Client: The site on large ribosomal subunit protein uL11 from Brachyspira hyodysenteriae mixes greasy patches on strands and helices with polar loops and several lysines. How can a 79-residue helical minibinder cover the nonpolar surface while satisfying the polar groups beside it?

The target sequence is MAKKVVGIVKVRIPGGEATPAPPLGPALGQKQIQIAAFVKDFNAKTSKMKGQLLNTYITVYEDKTYTFVTKGTSTSTLIKKKLGIEKGSGEPNKTKVATINQKQLEEIAQEKMAYMSANDIEAAKKIVAGTARAMGIKVE

The starting binder is DEELMEELEMNIDQGEFLIIKLMSGSKDKKVDLEDLKETLKTIKKLLKKLGLKKDSDEYIEAMEIQKMYDELKEEFENQ

Here is the predicted structure of the unmutated complex.
Amino acid sequence: MAKKVVGIVKVRIPGGEATPAPPLGPALGQKQIQIAAFVKDFNAKTSKMKGQLLNTYITVYEDKTYTFVTKGTSTSTLIKKKLGIEKGSGEPNKTKVATINQKQLEEIAQEKMAYMSANDIEAAKKIVAGTARAMGIKVE
Amino acid sequence: DEELMEELEMNIDQGEFLIIKLMSGSKDKKVDLEDLKETLKTIKKLLKKLGLKKDSDEYIEAMEIQKMYDELKEEFENQ
């Protein structure tokens, strides 16, 4: 039996500090999601992001389950930061480092997973590696 | 333009999440593949609206998501 997406709730939520109060509670209640469960899950995932207002997409399924993603630093930006690479304007020789190792991939993957309801580090590492290759970076 | 860029970034993050979910043994791969297909359609529309070039970071990330979707879809159809 396939479960279908019935909607996406787009909200801004303070990291680690979600509450069932408006506007979040009514938005989730209209989709018949267990608000208290979401608040607990979100605050646990985002506990280190207090003081940030997090743009969040909550995907709602037919069976009233959900997933969520909050806006984080892009994969390309994390790769550039880890390797010390800047966007190429005015500095023609800034792209000397073109290799990323497995430890660096894992560190980036862990950081990305903090922004979503996902727990598979090996899958996340594959995405980071793929993006690095697409940027012209050699993956060891 | 700022709102469209943020929407693009959110849909890229959503696409990456769906790929992770599919690779980790999604119970409902058909639904997740359809979600990812729709997310990619939205990403492509936003890339057009923003006029982003093929060498931009967002375009590169989107094409990697597309490539992984194609591989996961092919894998699903061969089960």

Consultant: Mostly through its first helix, with the other two at the margins. No binder here has been made or tested, so all structures and binding effects are predictions. Each candidate is compared with the parent, the best design so far.

Client: What happens with M10I and D13R in the binder's first helix?

Consultant: Predicted affinity falls. Isoleucine keeps the target's Y57 and K71 and adds V69, but loses methionine's reach to N55, T56 and T70. Arginine hydrogen-bonds to the target's G72 and T73 backbone, yet replaces a salt bridge to K112 with a nearby like charge. Either change could be responsible.

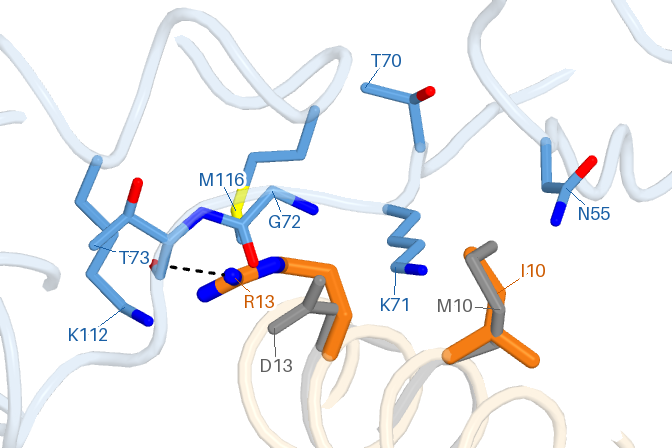
D13R and M10I near the target's N55, T70, G72, T73 and K112, with old side chains gray, new ones orange and target residues blue. In every panel, a dashed line is a polar contact in that particular model; some don't hold up in repeat predictions, and the text doesn't count them.

Client: And F17N with E64V and M68F, both in the third helix?

Consultant: The modelled interface is about as good as before. Asparagine gives up some of phenylalanine's packing but hydrogen-bonds to the target's S117 and the backbone of its F68 and A118. Valine adds the target's T131, and the new phenylalanine adds K126. The starting binder remains the parent.

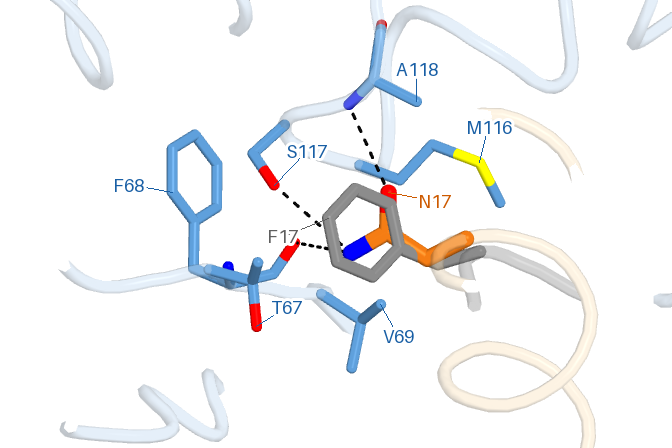
F17N beside the target's F68, V69, M116, S117 and A118.

Client: What about Q14I and F17M, plus D35N in the second helix?

Consultant: Predicted affinity holds level, so none is kept. Isoleucine trades a hydrogen bond to the target's T59 for packing on Y57 and V69. Methionine stays against V69 and M116 but loses S117 and A118, while asparagine moves from the target's V5 to the K3 backbone.

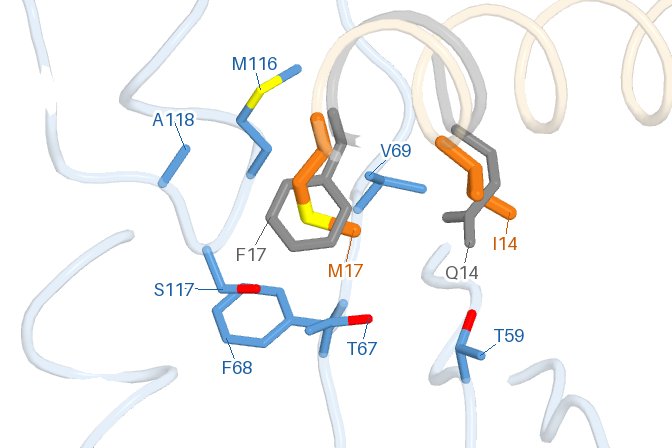
F17M and Q14I with the target's T59, T67, V69, M116, S117 and A118.

Client: Suppose D13R is paired with F17N.

Consultant: The pair is computed to be favorable and becomes the parent. Arginine gives up the salt bridge to the target's K112, but lies along V69, Y115 and M116 and hydrogen-bonds to the T70, G72 and T73 backbone. Asparagine again bonds to the target's F68, S117 and A118. Both side chains can donate hydrogen bonds, which plausibly suits exposed backbone, though neither change is assessed alone.

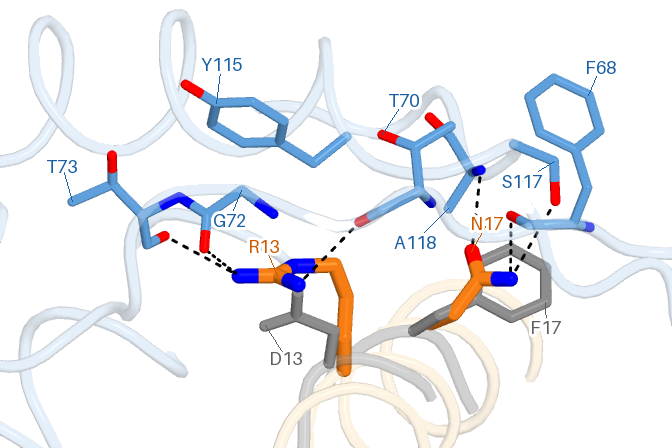
D13R and F17N among the target's F68, T70, G72, T73, Y115, S117 and A118.

Client: On that parent, how do Q14M, E64V and M68F fare?

Consultant: The modelled interface improves, and all three are carried forward. Methionine drops the hydrogen bond that glutamine makes to the target's T67 in this parent, and covers Y57 as well as V69. Valine replaces a charged side chain against the target's G130, and phenylalanine spans K126 and I127. Better nonpolar coverage is a likely reason, but the credit cannot be divided.

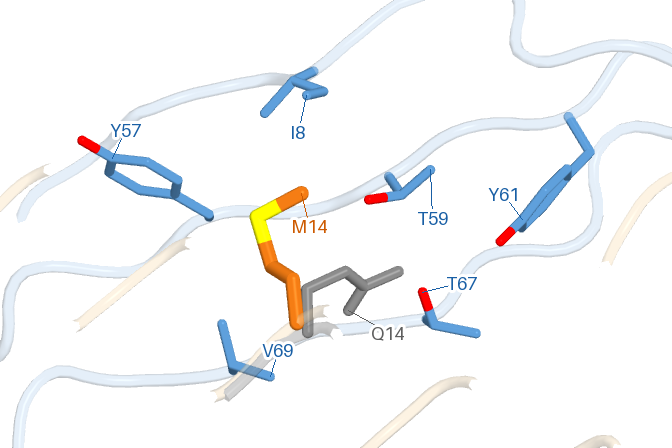
Q14M beside the target's Y57, T59, T67 and V69.

Client: What if M10I comes with K27R, in a binder loop?

Consultant: Predicted affinity barely moves, and the parent stays. Position 27 has no lasting contact either way. Isoleucine loses the target's T56 and T70, and the binder's E7 lets go of the target's K10 and Y57. New contacts, including binder E6 with target Y57, may compensate.

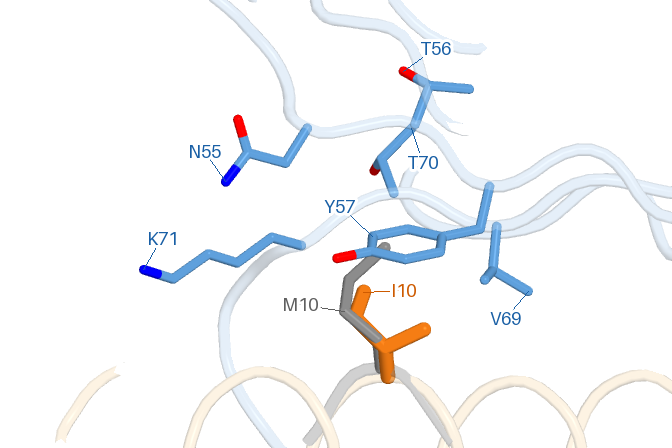
M10I against the target's T56, Y57, V69, T70 and K71.

Client: How about M10I, D35N and E58A?

Consultant: This set is predicted to destabilize the complex. Isoleucine retains only the target's Y57 and K71. Asparagine merely grazes V5 and Y61, where aspartate packs against the former and hydrogen-bonds to the latter. Binder position 58, in the third helix, stays out of steady contact.

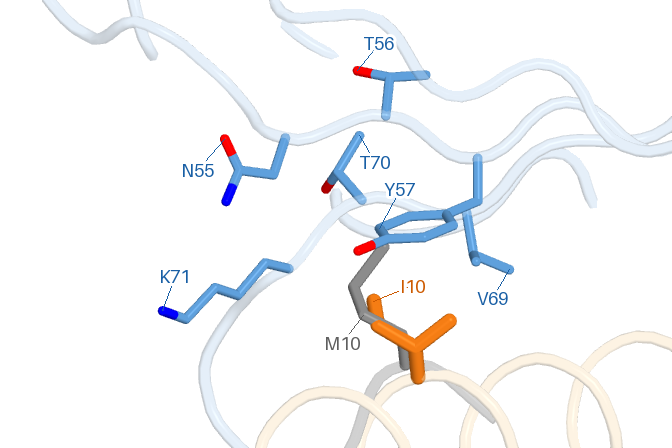
M10I with the target's T56, Y57, V69, T70 and K71.

Client: And just M10I with D35N?

Consultant: That is also computed to be unfavorable, so the decline does not require E58A. Isoleucine keeps the target's V69 this time, but T56, T70 and the hydrogen bond to Y61 are lost, along with the contacts of binder E7.

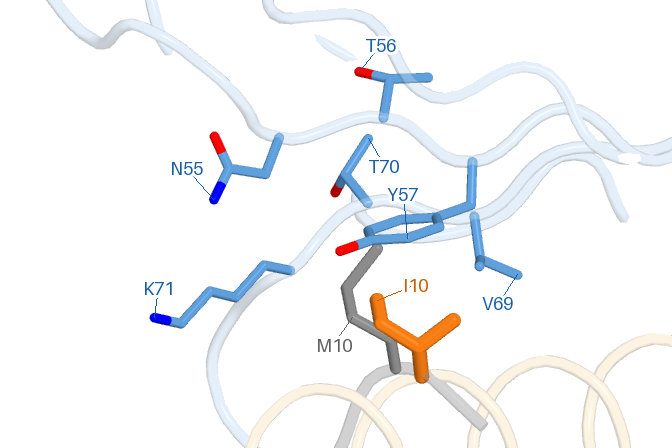
M10I near the target's N55, T56, Y57, V69 and T70.

Client: What does adding E34D to that pair do?

Consultant: The modelled interface deteriorates relative to the parent. Neither acid at binder position 34, in the second helix, holds on to the target. Isoleucine again misses the target's T56, V69 and T70, and asparagine only brushes V5 and Y61.

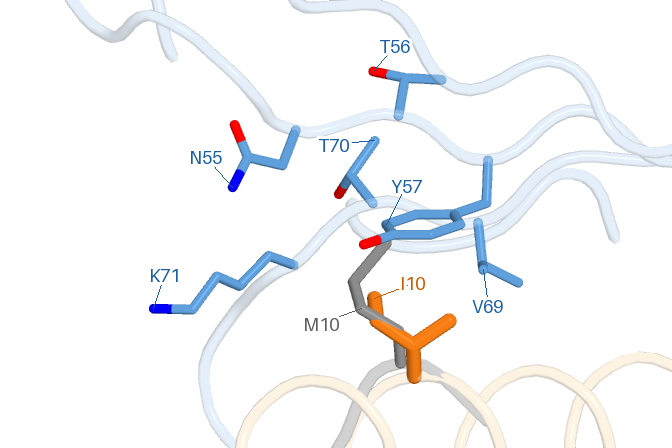
M10I and the target's T56, Y57, V69, T70 and K71.

Client: What about M10Y with S24N, further along the first helix?

Consultant: Predicted affinity falls sharply. Tyrosine reaches the target's I8 and hydrogen-bonds to T59, but abandons T56, T70 and K71. Binder R13 also loses the target's Y115. Asparagine turns packing on the target's D120 into a hydrogen bond. A rigid ring may fit poorly where methionine bends, although S24N could contribute.

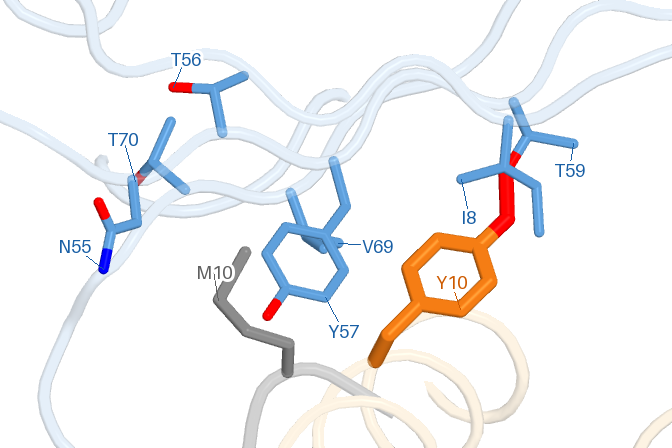
M10Y among the target's I8, T56, Y57, T59, V69 and T70.

Client: And M10I and D35N with E75K?

Consultant: The combination is computed to be unfavorable. The charge reversal at binder position 75, in the third helix, creates no stable contact. As before, isoleucine loses the target's T56 and T70, and asparagine loses the bond to Y61.

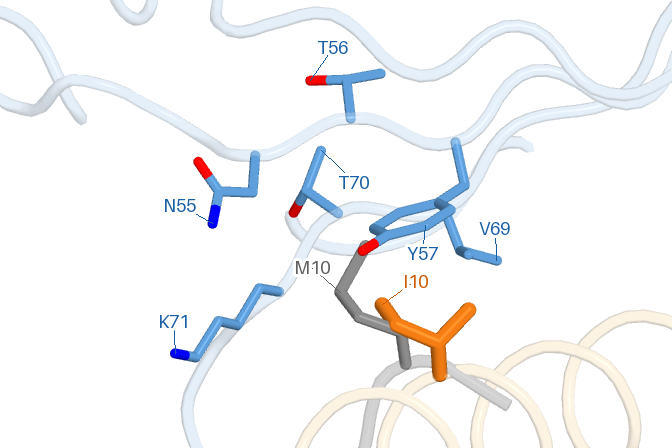
M10I beside the target's T56, Y57, T70 and K71.

Client: How do L22I, K29E and D35N compare?

Consultant: They are computed to be roughly neutral and are not kept. Binder positions 22 and 29 do not engage the target. Asparagine keeps the target's V5 but not the bond to Y61, so that bond appears dispensable here.

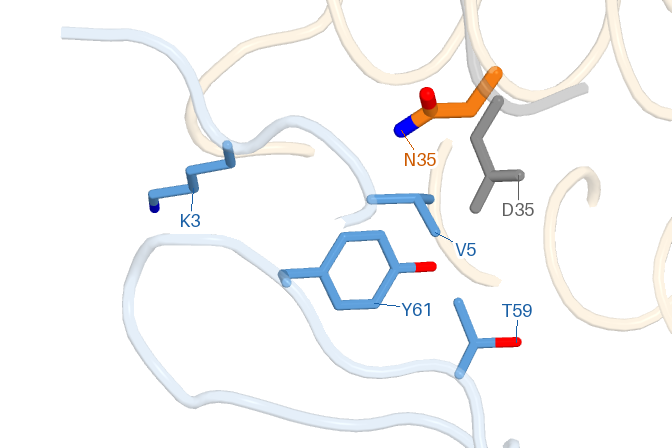
D35N near the target's K3, V5 and Y61.

Client: What about M23L, D32E and D35N?

Consultant: The modelled interface neither improves nor deteriorates. Leucine covers the target's A123 and K126 just as methionine does. Glutamate skims the target's K3 instead of Y61, and asparagine leaves V5 and Y61 to hydrogen-bond to the K3 backbone. The parent stands.

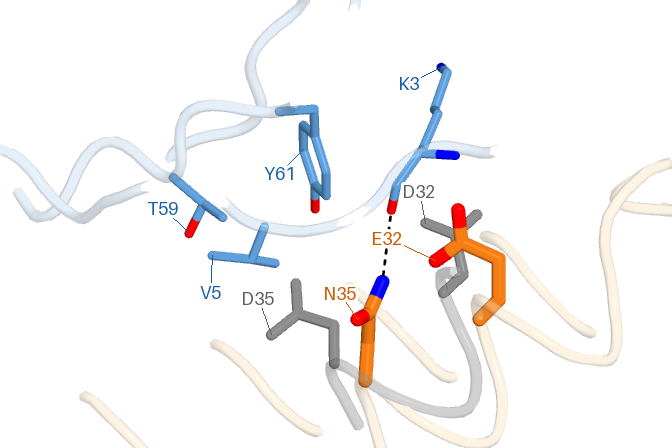
D35N and D32E with the target's K3, V5 and Y61.

Client: And D35N with E38R, also in the second helix?

Consultant: Predicted affinity is essentially unchanged, as is the parent. Asparagine rests on the target's V5 without bonding to Y61, and arginine goes from no steady contact to a glancing one with V5. Since D35N is tolerated here and M10I is tolerated with K27R, their decline together may reflect small losses adding up.

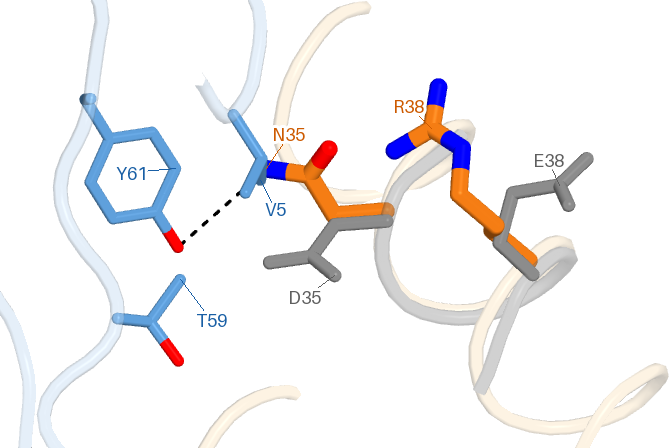
D35N and E38R beside the target's V5 and Y61.

Client: In the first helix, what do I19M and K21T do?

Consultant: They are predicted to destabilize the complex strongly. Methionine meets the target's I127 as isoleucine does, but threonine loses lysine's packing on T67, probably for lack of length. Binder N17 loses its bond to the target's F68 backbone, while binder V64 and F68 lose the target's G130 and K126, respectively. The damage spreads widely and cannot be assigned to one change.

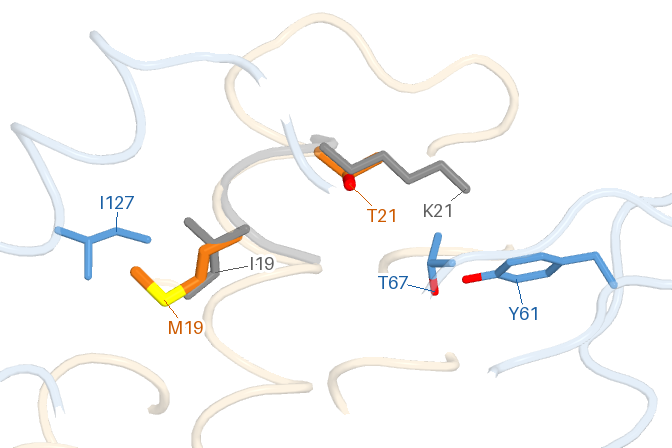
I19M and K21T with the target's Y61, T67 and I127.

Client: What about M14W and I20F?

Consultant: The modelled interface deteriorates badly. Tryptophan finds no steady contact where methionine covers the target's Y57 and V69. Phenylalanine keeps the target's A118, A123, A124 and I127, exchanging D120 for M116. The binder shifts, its E6 and E7 lose their salt bridges, and its R13 comes near the target's positive K112. One or both rings may be too bulky.

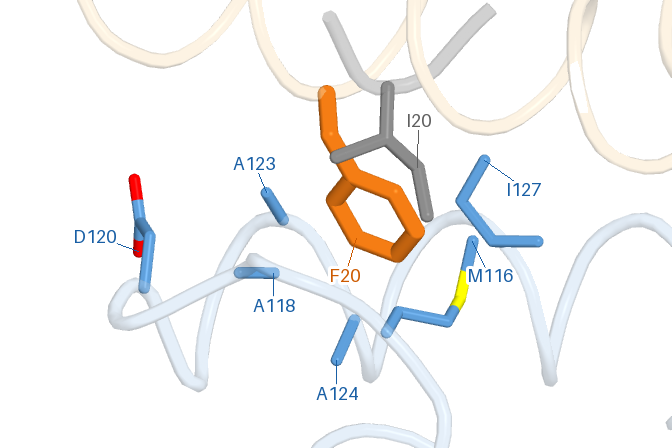
I20F among the target's M116, A118, D120, A123, A124 and I127.

Client: And M10I, N17M and I19V?

Consultant: Predicted affinity falls a long way. Methionine at 17 packs on the target's T67, V69 and M116 but cannot replace asparagine's hydrogen bonds. Isoleucine at 10 keeps only Y57 and K71, valine still meets I127, and binder R13 again approaches the target's K112. Methionine at 17 is tolerated in the earlier candidate with D13, so its cost may depend on its neighbors.

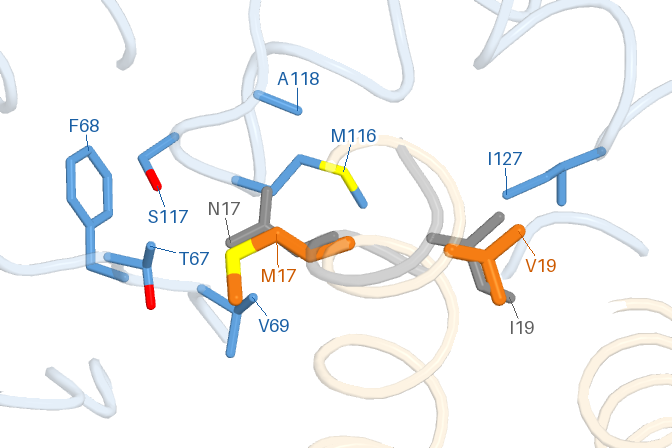
N17M and I19V with the target's F68, V69, M116, S117, A118 and I127.

Client: What happens with L22I and D35N?

Consultant: The computed effect is negligible. Binder position 22 remains out of contact, and asparagine keeps the target's V5 while releasing Y61. Binder V31 also loses that tyrosine, and binder S24 gains a hydrogen bond to the target's D120. Neither change is kept.

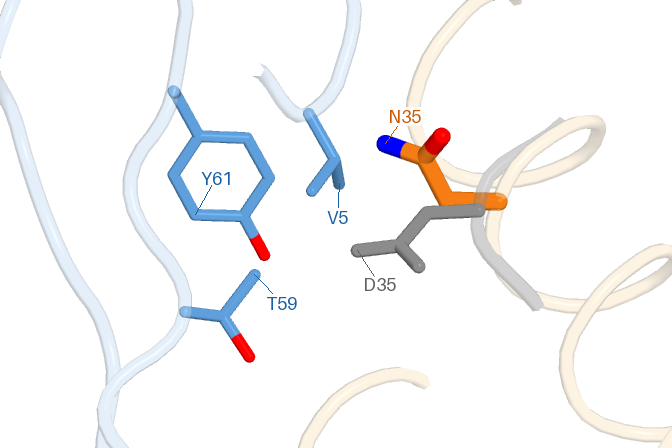
D35N beside the target's V5, T59 and Y61.

Client: Which design comes out best overall?

Consultant: The one carrying D13R, Q14M, F17N, E64V and M68F. Its predicted affinity is far above that of the start, and its interface is modelled with confidence.

Its sequence is DEELMEELEMNIRMGENLIIKLMSGSKDKKVDLEDLKETLKTIKKLLKKLGLKKDSDEYIEAMVIQKFYDELKEEFENQ

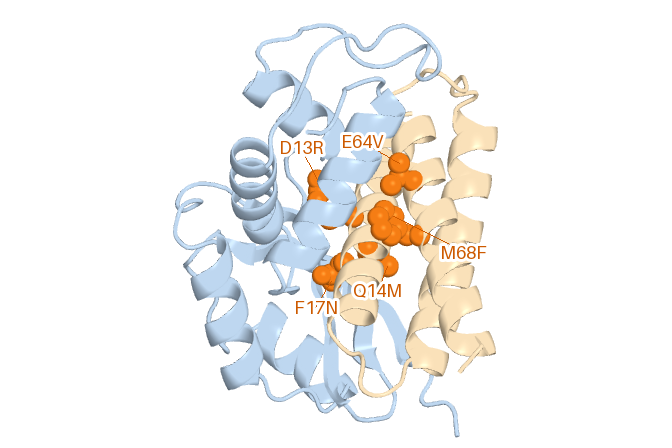
The final complex, with the target pale blue, the binder pale orange and side chains that differ from the start as orange spheres.

Client: So what does this target want from a binder?

Consultant: The predictions favor a first helix that combines flexible nonpolar side chains with hydrogen-bond donors. Binder M10 and M14 cover the target's Y57 and V69, R13 bonds to the backbone from T70 to T73, and N17 bridges the target's F68 and A118. Aliphatic side chains at binder positions 19, 20 and 23 cover the target's helix around A123 and I127, supported by V64 and F68 from the binder's third helix. Binder acids E6, E7, E16 and D57 pair with the target's K71, K10, K112 and K80, respectively.

The predictions argue against large rings at binder positions 10, 14 and 20, shortening K21, and combining M10I with D35N, though each warning comes from changes made together. Changes along the second helix or away from the interface show no computed benefit.